A binder for this site on a gene transfer agent family protein from Bacillaceae had to satisfy two kinds of chemistry at once. The target's helices and loops presented methionines, valines and a phenylalanine, which favor burial, among acidic and basic side chains that need water or a polar partner.

Target sequence: MAKTVLIDADKARNLKFSSNQMIELEDQLGRSVMALDEGMRFADLRTMIHVGLRWEDKDLTLEQTGDIMDAVIEKHGFEELSKKVGEAVRFAFGGKAQPPSKN

The starting design was a helical minibinder of 90 residues: SREELKEKYLNEIAEILERSSGNDKEFIKEFKKFAKEAKEELKREGFSKKERKEFMREFFYELLGYMLEGELSRKNLKKASKILKKVFEQ

Structure prediction before any mutation:
Amino acid sequence: MAKTVLIDADKARNLKFSSNQMIELEDQLGRSVMALDEGMRFADLRTMIHVGLRWEDKDLTLEQTGDIMDAVIEKHGFEELSKKVGEAVRFAFGGKAQPPSKN
Amino acid sequence: SREELKEKYLNEIAEILERSSGNDKEFIKEFKKFAKEAKEELKREGFSKKERKEFMREFFYELLGYMLEGELSRKNLKKASKILKKVFEQ
Repeated sequence: MAKTVLIDADKARNLKFSSNQMIELEDQLGRSVMALDEGMRFADLRTMIHVGLRWEDKDLTLEQTGDIMDAVIEKHGFEELSKKVGEAVRFAFGGKAQPPSKN
Repeated sequence: SREELKEKYLNEIAEILERSSGNDKEFIKEFKKFAKEAKEELKREGFSKKERKEFMREFFYELLGYMLEGELSRKNLKKASKILKKVFEQ
């Protein structure tokens, strides 16, 4: 049921956040998710991506996640990576909500 | 139901972002009104403080996603987060 977001990295990988991943994310952050409002460190973003990719690659390490981030940034830029993560996060909680049409 | 209310609130957040069109002051004004109204509606619907805080966290995740997508500034995420904490932790 949870939607995935395709990331074109070293190979095609699927980013997914569901209830289990969100529980794990908060455990790995070691702090309230609300604390990210003070600023998201690069390590926080790497943690989010790591949690979101582990459903498909259970042996993935944080170091390997950093390499994946580098691959996406080199190919597509940081903004594209950030957009993909944001889409996946919204799928976890937004269900079927869509931004209003500009028309 | 909880799911119907969640869908409604997340749609309202999207509408607020669209209506404000990048106007920071307008976004914060409308979001503050939204947060207060959502809390009062949740109280009327019988949700406990713990359950209302779960809605608050879902609102934050939605805003965080918009910020990562480039649709909401980090500054406005911080301000919106403060509004959520003040409204829902009271």

The binder's third helix lay across target M34, M40, V89 and F93 and formed salt bridges with target E26 and R90, while its fourth helix met target D37 and E38. All structures and binding outcomes here were computed from models, not measured.

## Mutant 1: G65→Y

Binder G65, in the third helix, grazed target G86, V89 and R90. With the starting design as the baseline, G65→Y sharply lowered predicted affinity. No reliable binding arrangement emerged. Glycine lets helices approach closely, so an aromatic ring probably had no room here.

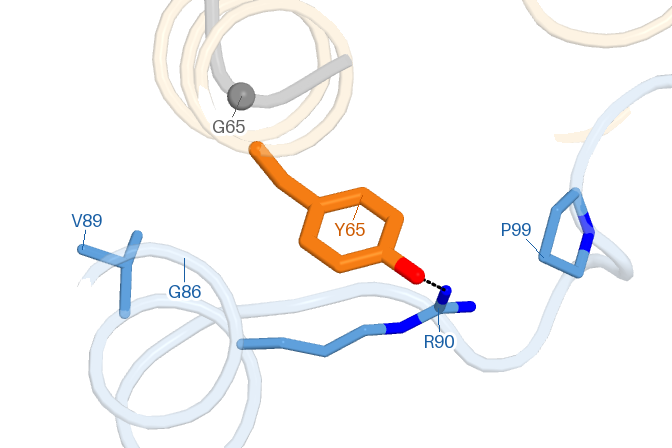
G65→Y, with the old residue gray, the new one orange and target G86, V89, R90 and P99 blue. These views use one predicted model apiece and draw its polar contacts as dashes; the text counts only contacts that most of the models share.

## Mutant 2: E58→A

Binder E58, in the third helix, rested against target F93. The computed outcome of E58→A was flat for binding. Alanine only brushed the ring, suggesting that the glutamate's packing had contributed little net benefit.

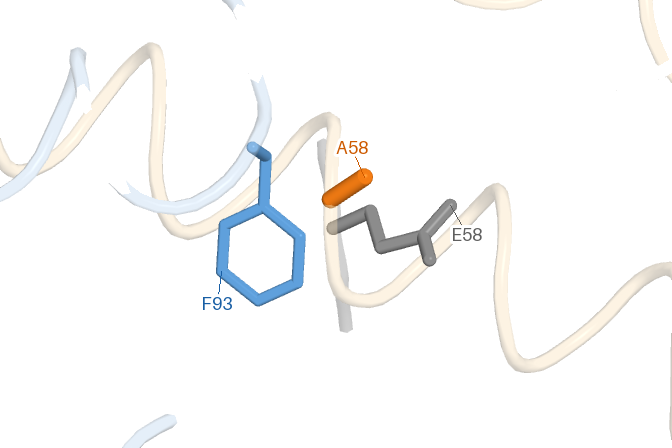
E58→A beside target F93.

## Mutant 3: A14→E

In the binder's first helix, A14 made faint contact with target Q98 and P100. A14→E gave a binder predicted to be about as tight as the starting design. Glutamate just reached target K96, but the opposite charges formed no steady salt bridge.

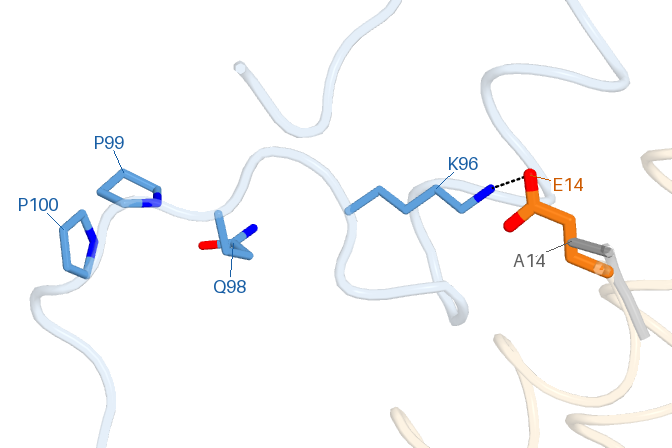
A14→E with target K96, Q98, P99 and P100.

## Mutant 4: L64→K

Binder L64, in the third helix, packed against target M40. Relative to the starting design, L64→K greatly reduced predicted affinity. The complex could not be modelled with confidence. A likely cause was the cost of stripping water from a charged lysine in a hydrophobic patch.

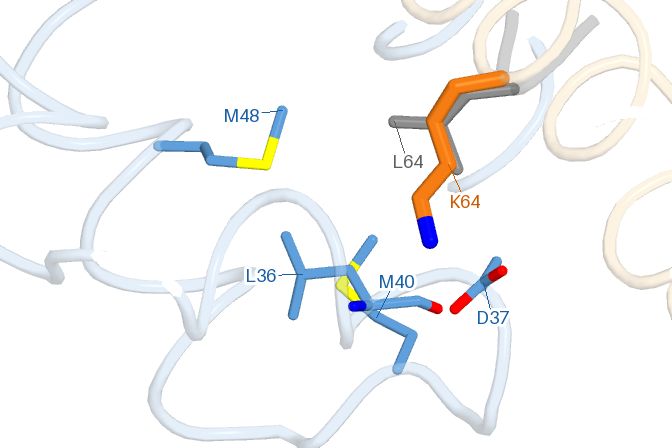
L64→K among target L36, D37, M40 and M48.

## Mutant 5: Y66→F

Binder Y66, in the third helix, lay against target R90 and hydrogen-bonded to it. Y66→F was computed to be neutral for binding. Phenylalanine kept the packing without the hydrogen bond, so the hydroxyl appeared dispensable.

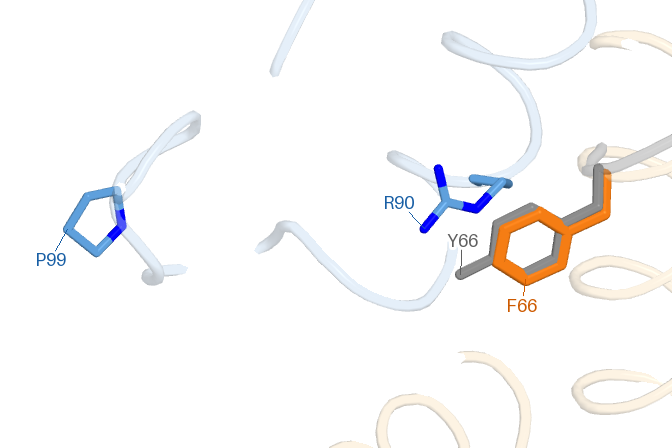
Y66→F with target R90 and P99.

## Mutant 6: L10→F

From the first helix, binder L10 lightly touched target F93 and G94. The L10→F mutant was expected to bind about as tightly as the starting design. Its ring packed against both residues, but binder E62 lost its packing on target R90, and the two effects may have cancelled.

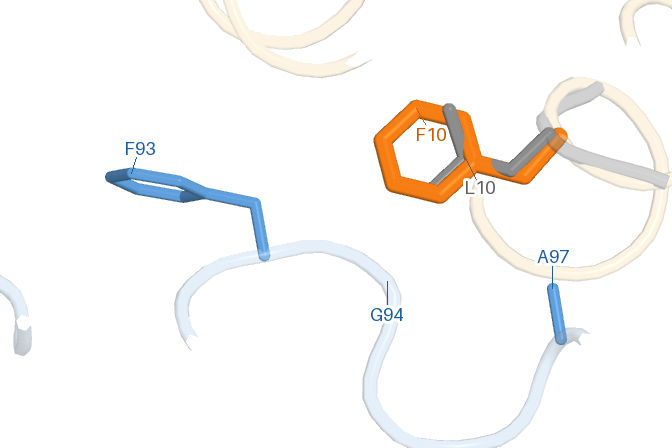
L10→F with target F93, G94 and A97.

## Mutant 7: S21→T

Binder S21 sat in a loop with no lasting target contact. S21→T kept predicted affinity at the starting level. Threonine also stayed clear of the target, leaving its extra methyl group nothing to bury at the interface.

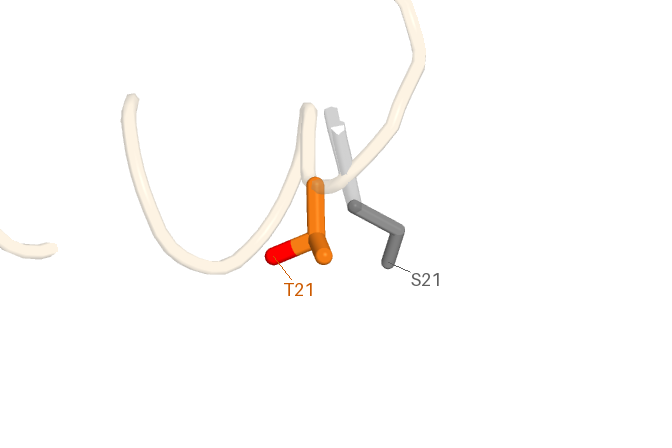
S21→T, with no target residue near enough to draw.

## Mutant 8: R74→Q

Binder R74, in the fourth helix, skimmed target loop residues G39 and M40. Against the starting design, the computed outcome of R74→Q was positive for binding, and this became the best design so far. Glutamine packed against target G39 and hydrogen-bonded to the backbone of target D37. Its shorter, neutral side chain probably placed a hydrogen-bond donor where the long arginine had not settled.

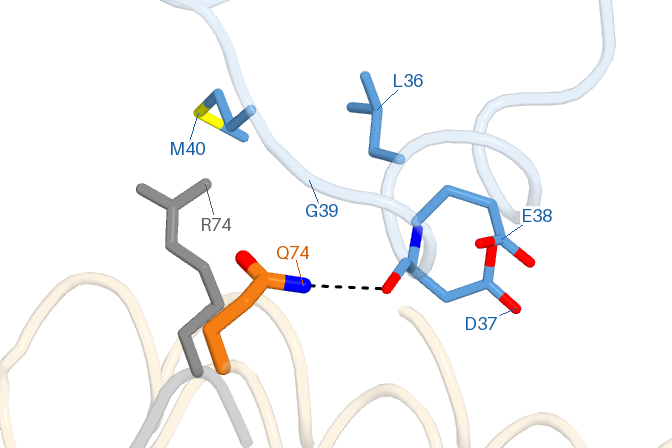
R74→Q with target L36, D37, E38, G39 and M40.

## Mutant 9: N11→D

Binder N11, in the first helix, had no regular partner on the target. N11→D gave a binder predicted to be as tight as the best design so far. Aspartate formed a salt bridge with target K96, perhaps one that merely repaid the lost interactions with water.

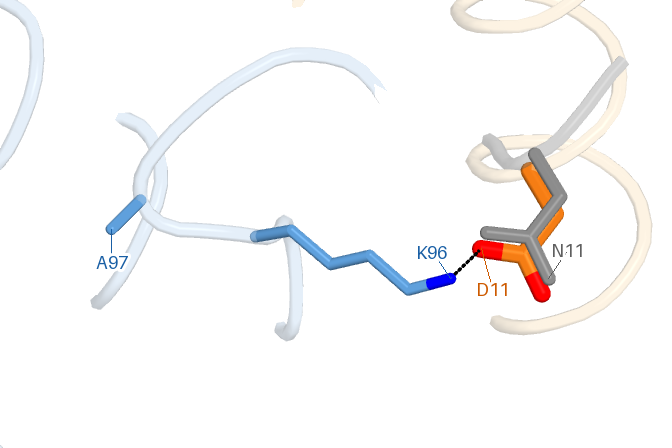
N11→D beside target K96 and A97.

## Mutant 10: E37→N

Binder E37, in the second helix, lay away from the interface. E37→N left predicted affinity level with the best design so far. Asparagine did not engage the target either, which probably explained the indifference to losing a charge.

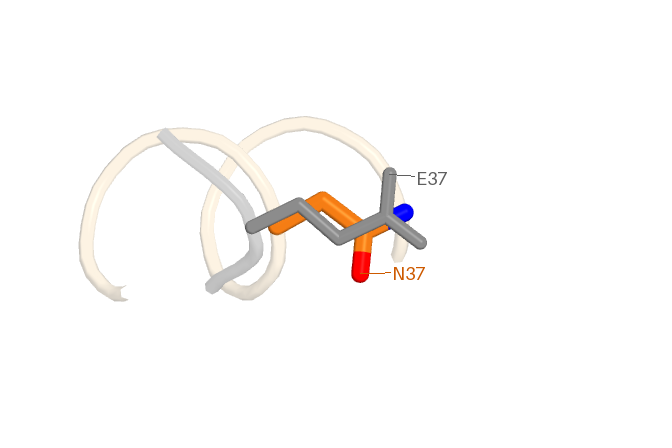
Binder E37→N, with no target residue close enough to show.

## Mutant 11: Q74→E

Binder Q74 held the backbone of target D37 and rested on target G39. Compared with the best design so far, Q74→E was computed to be negative for binding, so glutamine stayed. Glutamate traded both contacts for a hydrogen bond to the backbone of target M40, while binder Y61 gained packing on target V89. Although similar in shape to glutamine, charged glutamate cannot donate a hydrogen bond to a backbone carbonyl, and target D37 and E38 may also have repelled it.

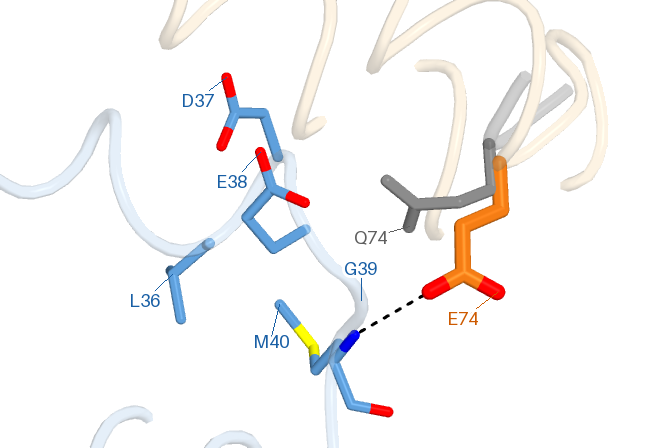
Q74→E with target L36, D37, E38, G39 and M40.

## Mutant 12: Y61→V

Binder Y61, in the third helix, packed against target M22, V33 and F93 and hydrogen-bonded to target E26. Y61→V produced a binder predicted to be tighter than the best design so far, and it was carried forward with R74→Q.

Valine gave up target E26 and V33 and nestled against M22, V89 and F93. Elsewhere, binder K6 gained packing on target F93, and binder Y66 a hydrogen bond to target R90. A compact nonpolar side chain may have let the helix seat better, outweighing the lost bond.

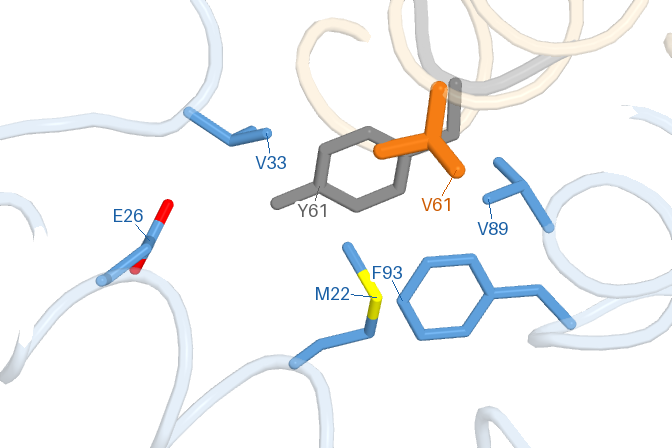
Y61→V among target M22, E26, V33, V89 and F93.

## Mutant 13: G65→H

Binder G65 still made only glancing contact with target G86, V89 and R90. With the best design so far as the baseline, G65→H lowered predicted affinity severely. No dependable complex was found. Like tyrosine, histidine was probably too bulky for the gap between the helices.

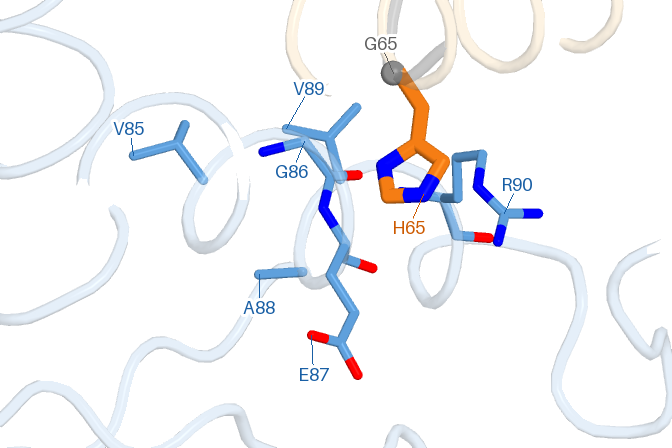
G65→H laid onto the earlier design's pose, near target G86, V89 and R90.

## Mutant 14: L68→F

Binder L68, in the third helix, packed against target V85 and G86 and made a backbone hydrogen bond to target S82. The computed outcome of L68→F was negative for binding, and leucine was retained. Phenylalanine kept those contacts and added target M40, L45 and M48, but binder R57 lost its salt bridge to target E26. The larger ring may have shifted the helix, gaining local packing at the expense of overall fit.

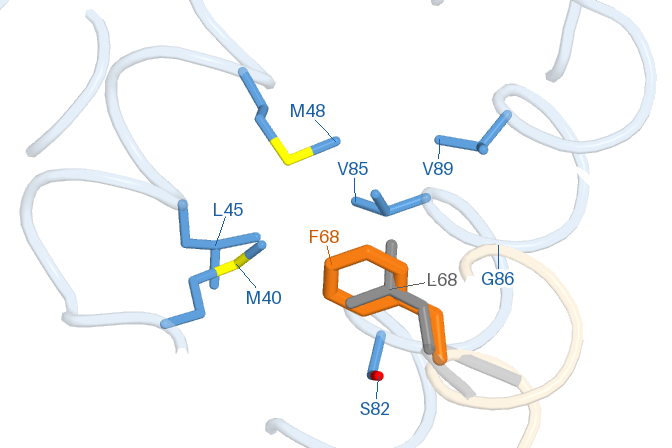
L68→F among target M40, L45, M48, S82, V85 and G86.

## Mutant 15: E71→K

Binder E71, a loop residue, made no persistent target contact. The E71→K mutant was predicted to bind as tightly as the best design so far. Lysine came near the likewise positive target R90, but water may have screened the repulsion.

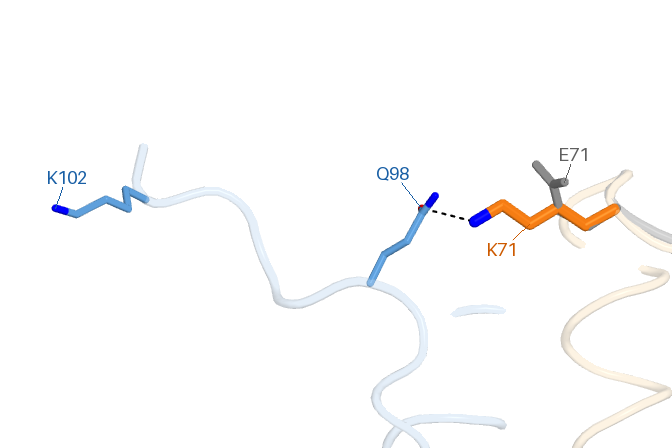
E71→K with target Q98 and K102.

## Mutant 16: R57→Y

Binder R57, in the third helix, formed a salt bridge with target E26. R57→Y raised predicted affinity above that of the best design so far and was kept alongside R74→Q and Y61→V.

Tyrosine hydrogen-bonded to target E26 and packed against E26, V33, M34 and F93, while binder Q74 gained a hydrogen bond to the backbone of target L36. Tyrosine probably suited this boundary by covering hydrophobic surface while still offering the acid a polar partner. It also took up partners that binder Y61 had once held, although it was never tested without Y61→V.

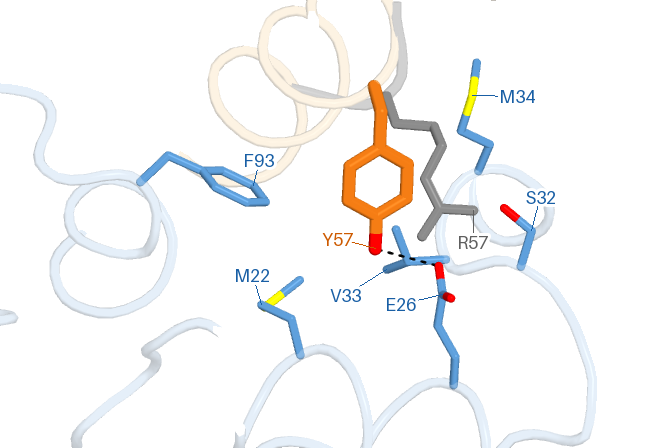
R57→Y among target E26, V33, M34 and F93.

## Mutant 17: M56→K

Binder M56, in the third helix, leaned on target M34. Against the best design so far, M56→K was computed to be flat for binding. Lysine kept that contact, presumably through its hydrocarbon stem. New packing of binder L68 on target M48 and binder E69 on target R90 brought no evident benefit.

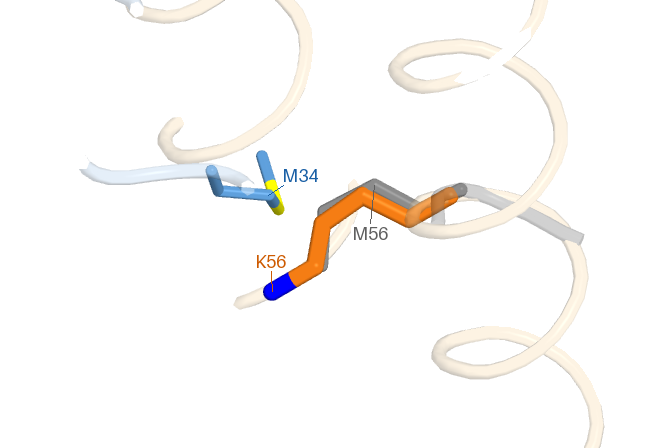
M56→K beside target M34.

## Mutant 18: G65→Y

With its helix now carrying Y57 and V61, binder G65 still brushed target G86, V89 and R90. In this setting, G65→Y gave a binder predicted to be far looser than the best design so far. Again there was no trustworthy pose, suggesting that the intervening mutations had opened no room for a ring.

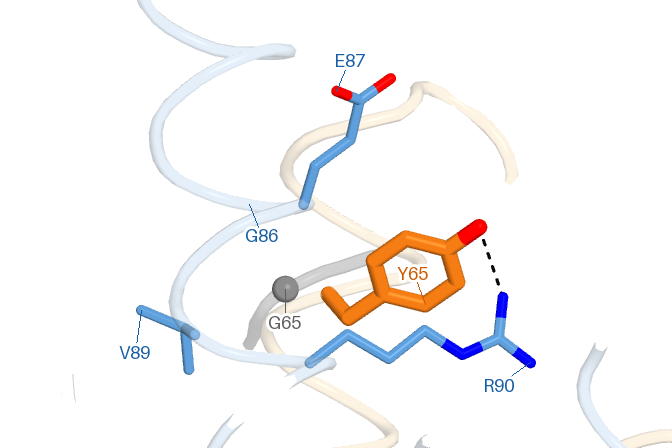
G65→Y with target G86, E87, V89 and R90.

## Mutant 19: K6→L

Binder K6, in the first helix, packed against target F93 and hydrogen-bonded to its backbone. K6→L held predicted affinity at the level of the best design so far and was not adopted. Leucine only grazed F93, so the lysine's contacts seemed to matter little.

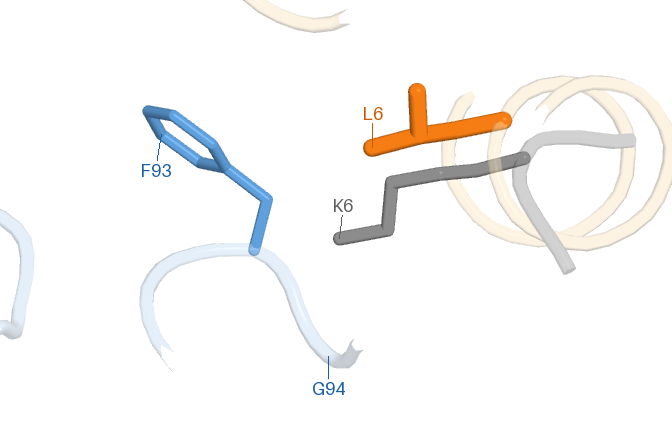
K6→L beside target F93 and G94.

## What the predictions favored

The best design overall combined R74→Q, Y61→V and R57→Y, and was predicted to bind far better than the start, with a confidently modelled interface.

Final sequence: SREELKEKYLNEIAEILERSSGNDKEFIKEFKKFAKEAKEELKREGFSKKERKEFMYEFFVELLGYMLEGELSQKNLKKASKILKKVFEQ

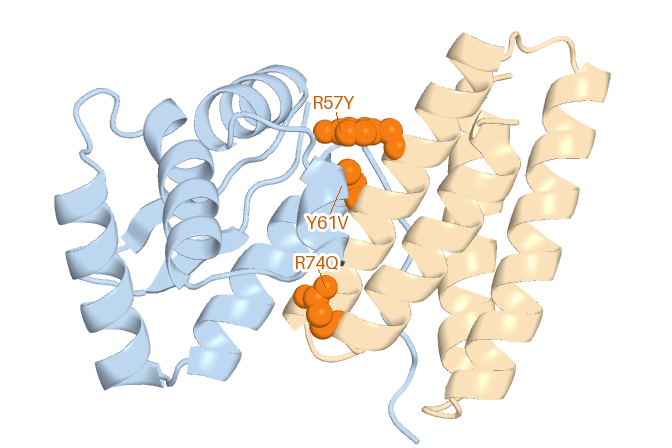
The final complex, with the target pale blue, the binder pale orange and the changed side chains Y57, V61 and Q74 as orange spheres.

The binder's third helix carried the hydrophobic interface. The predictions favored tyrosine at 57, spanning target E26 and the nonpolar patch beside it, compact valine at 61, leucines at 64 and 68, and glycine at 65. On the fourth helix, they favored a neutral amide at 74, facing the backbone of target L36 and D37.

Other contacts persisted but were never tested by mutation: binder F60 lay on target V33 and M34, binder E62 and E69 paired with target R90, and binder K78, S81 and K85 met target D37 and E38.

Mutations in the binder's loops and first two helices made little predicted difference, as did those at 56, 58 and 66. The changes to avoid, by these predictions, were a bulky ring at 65, lysine at 64, phenylalanine at 68 and a negative charge at 74.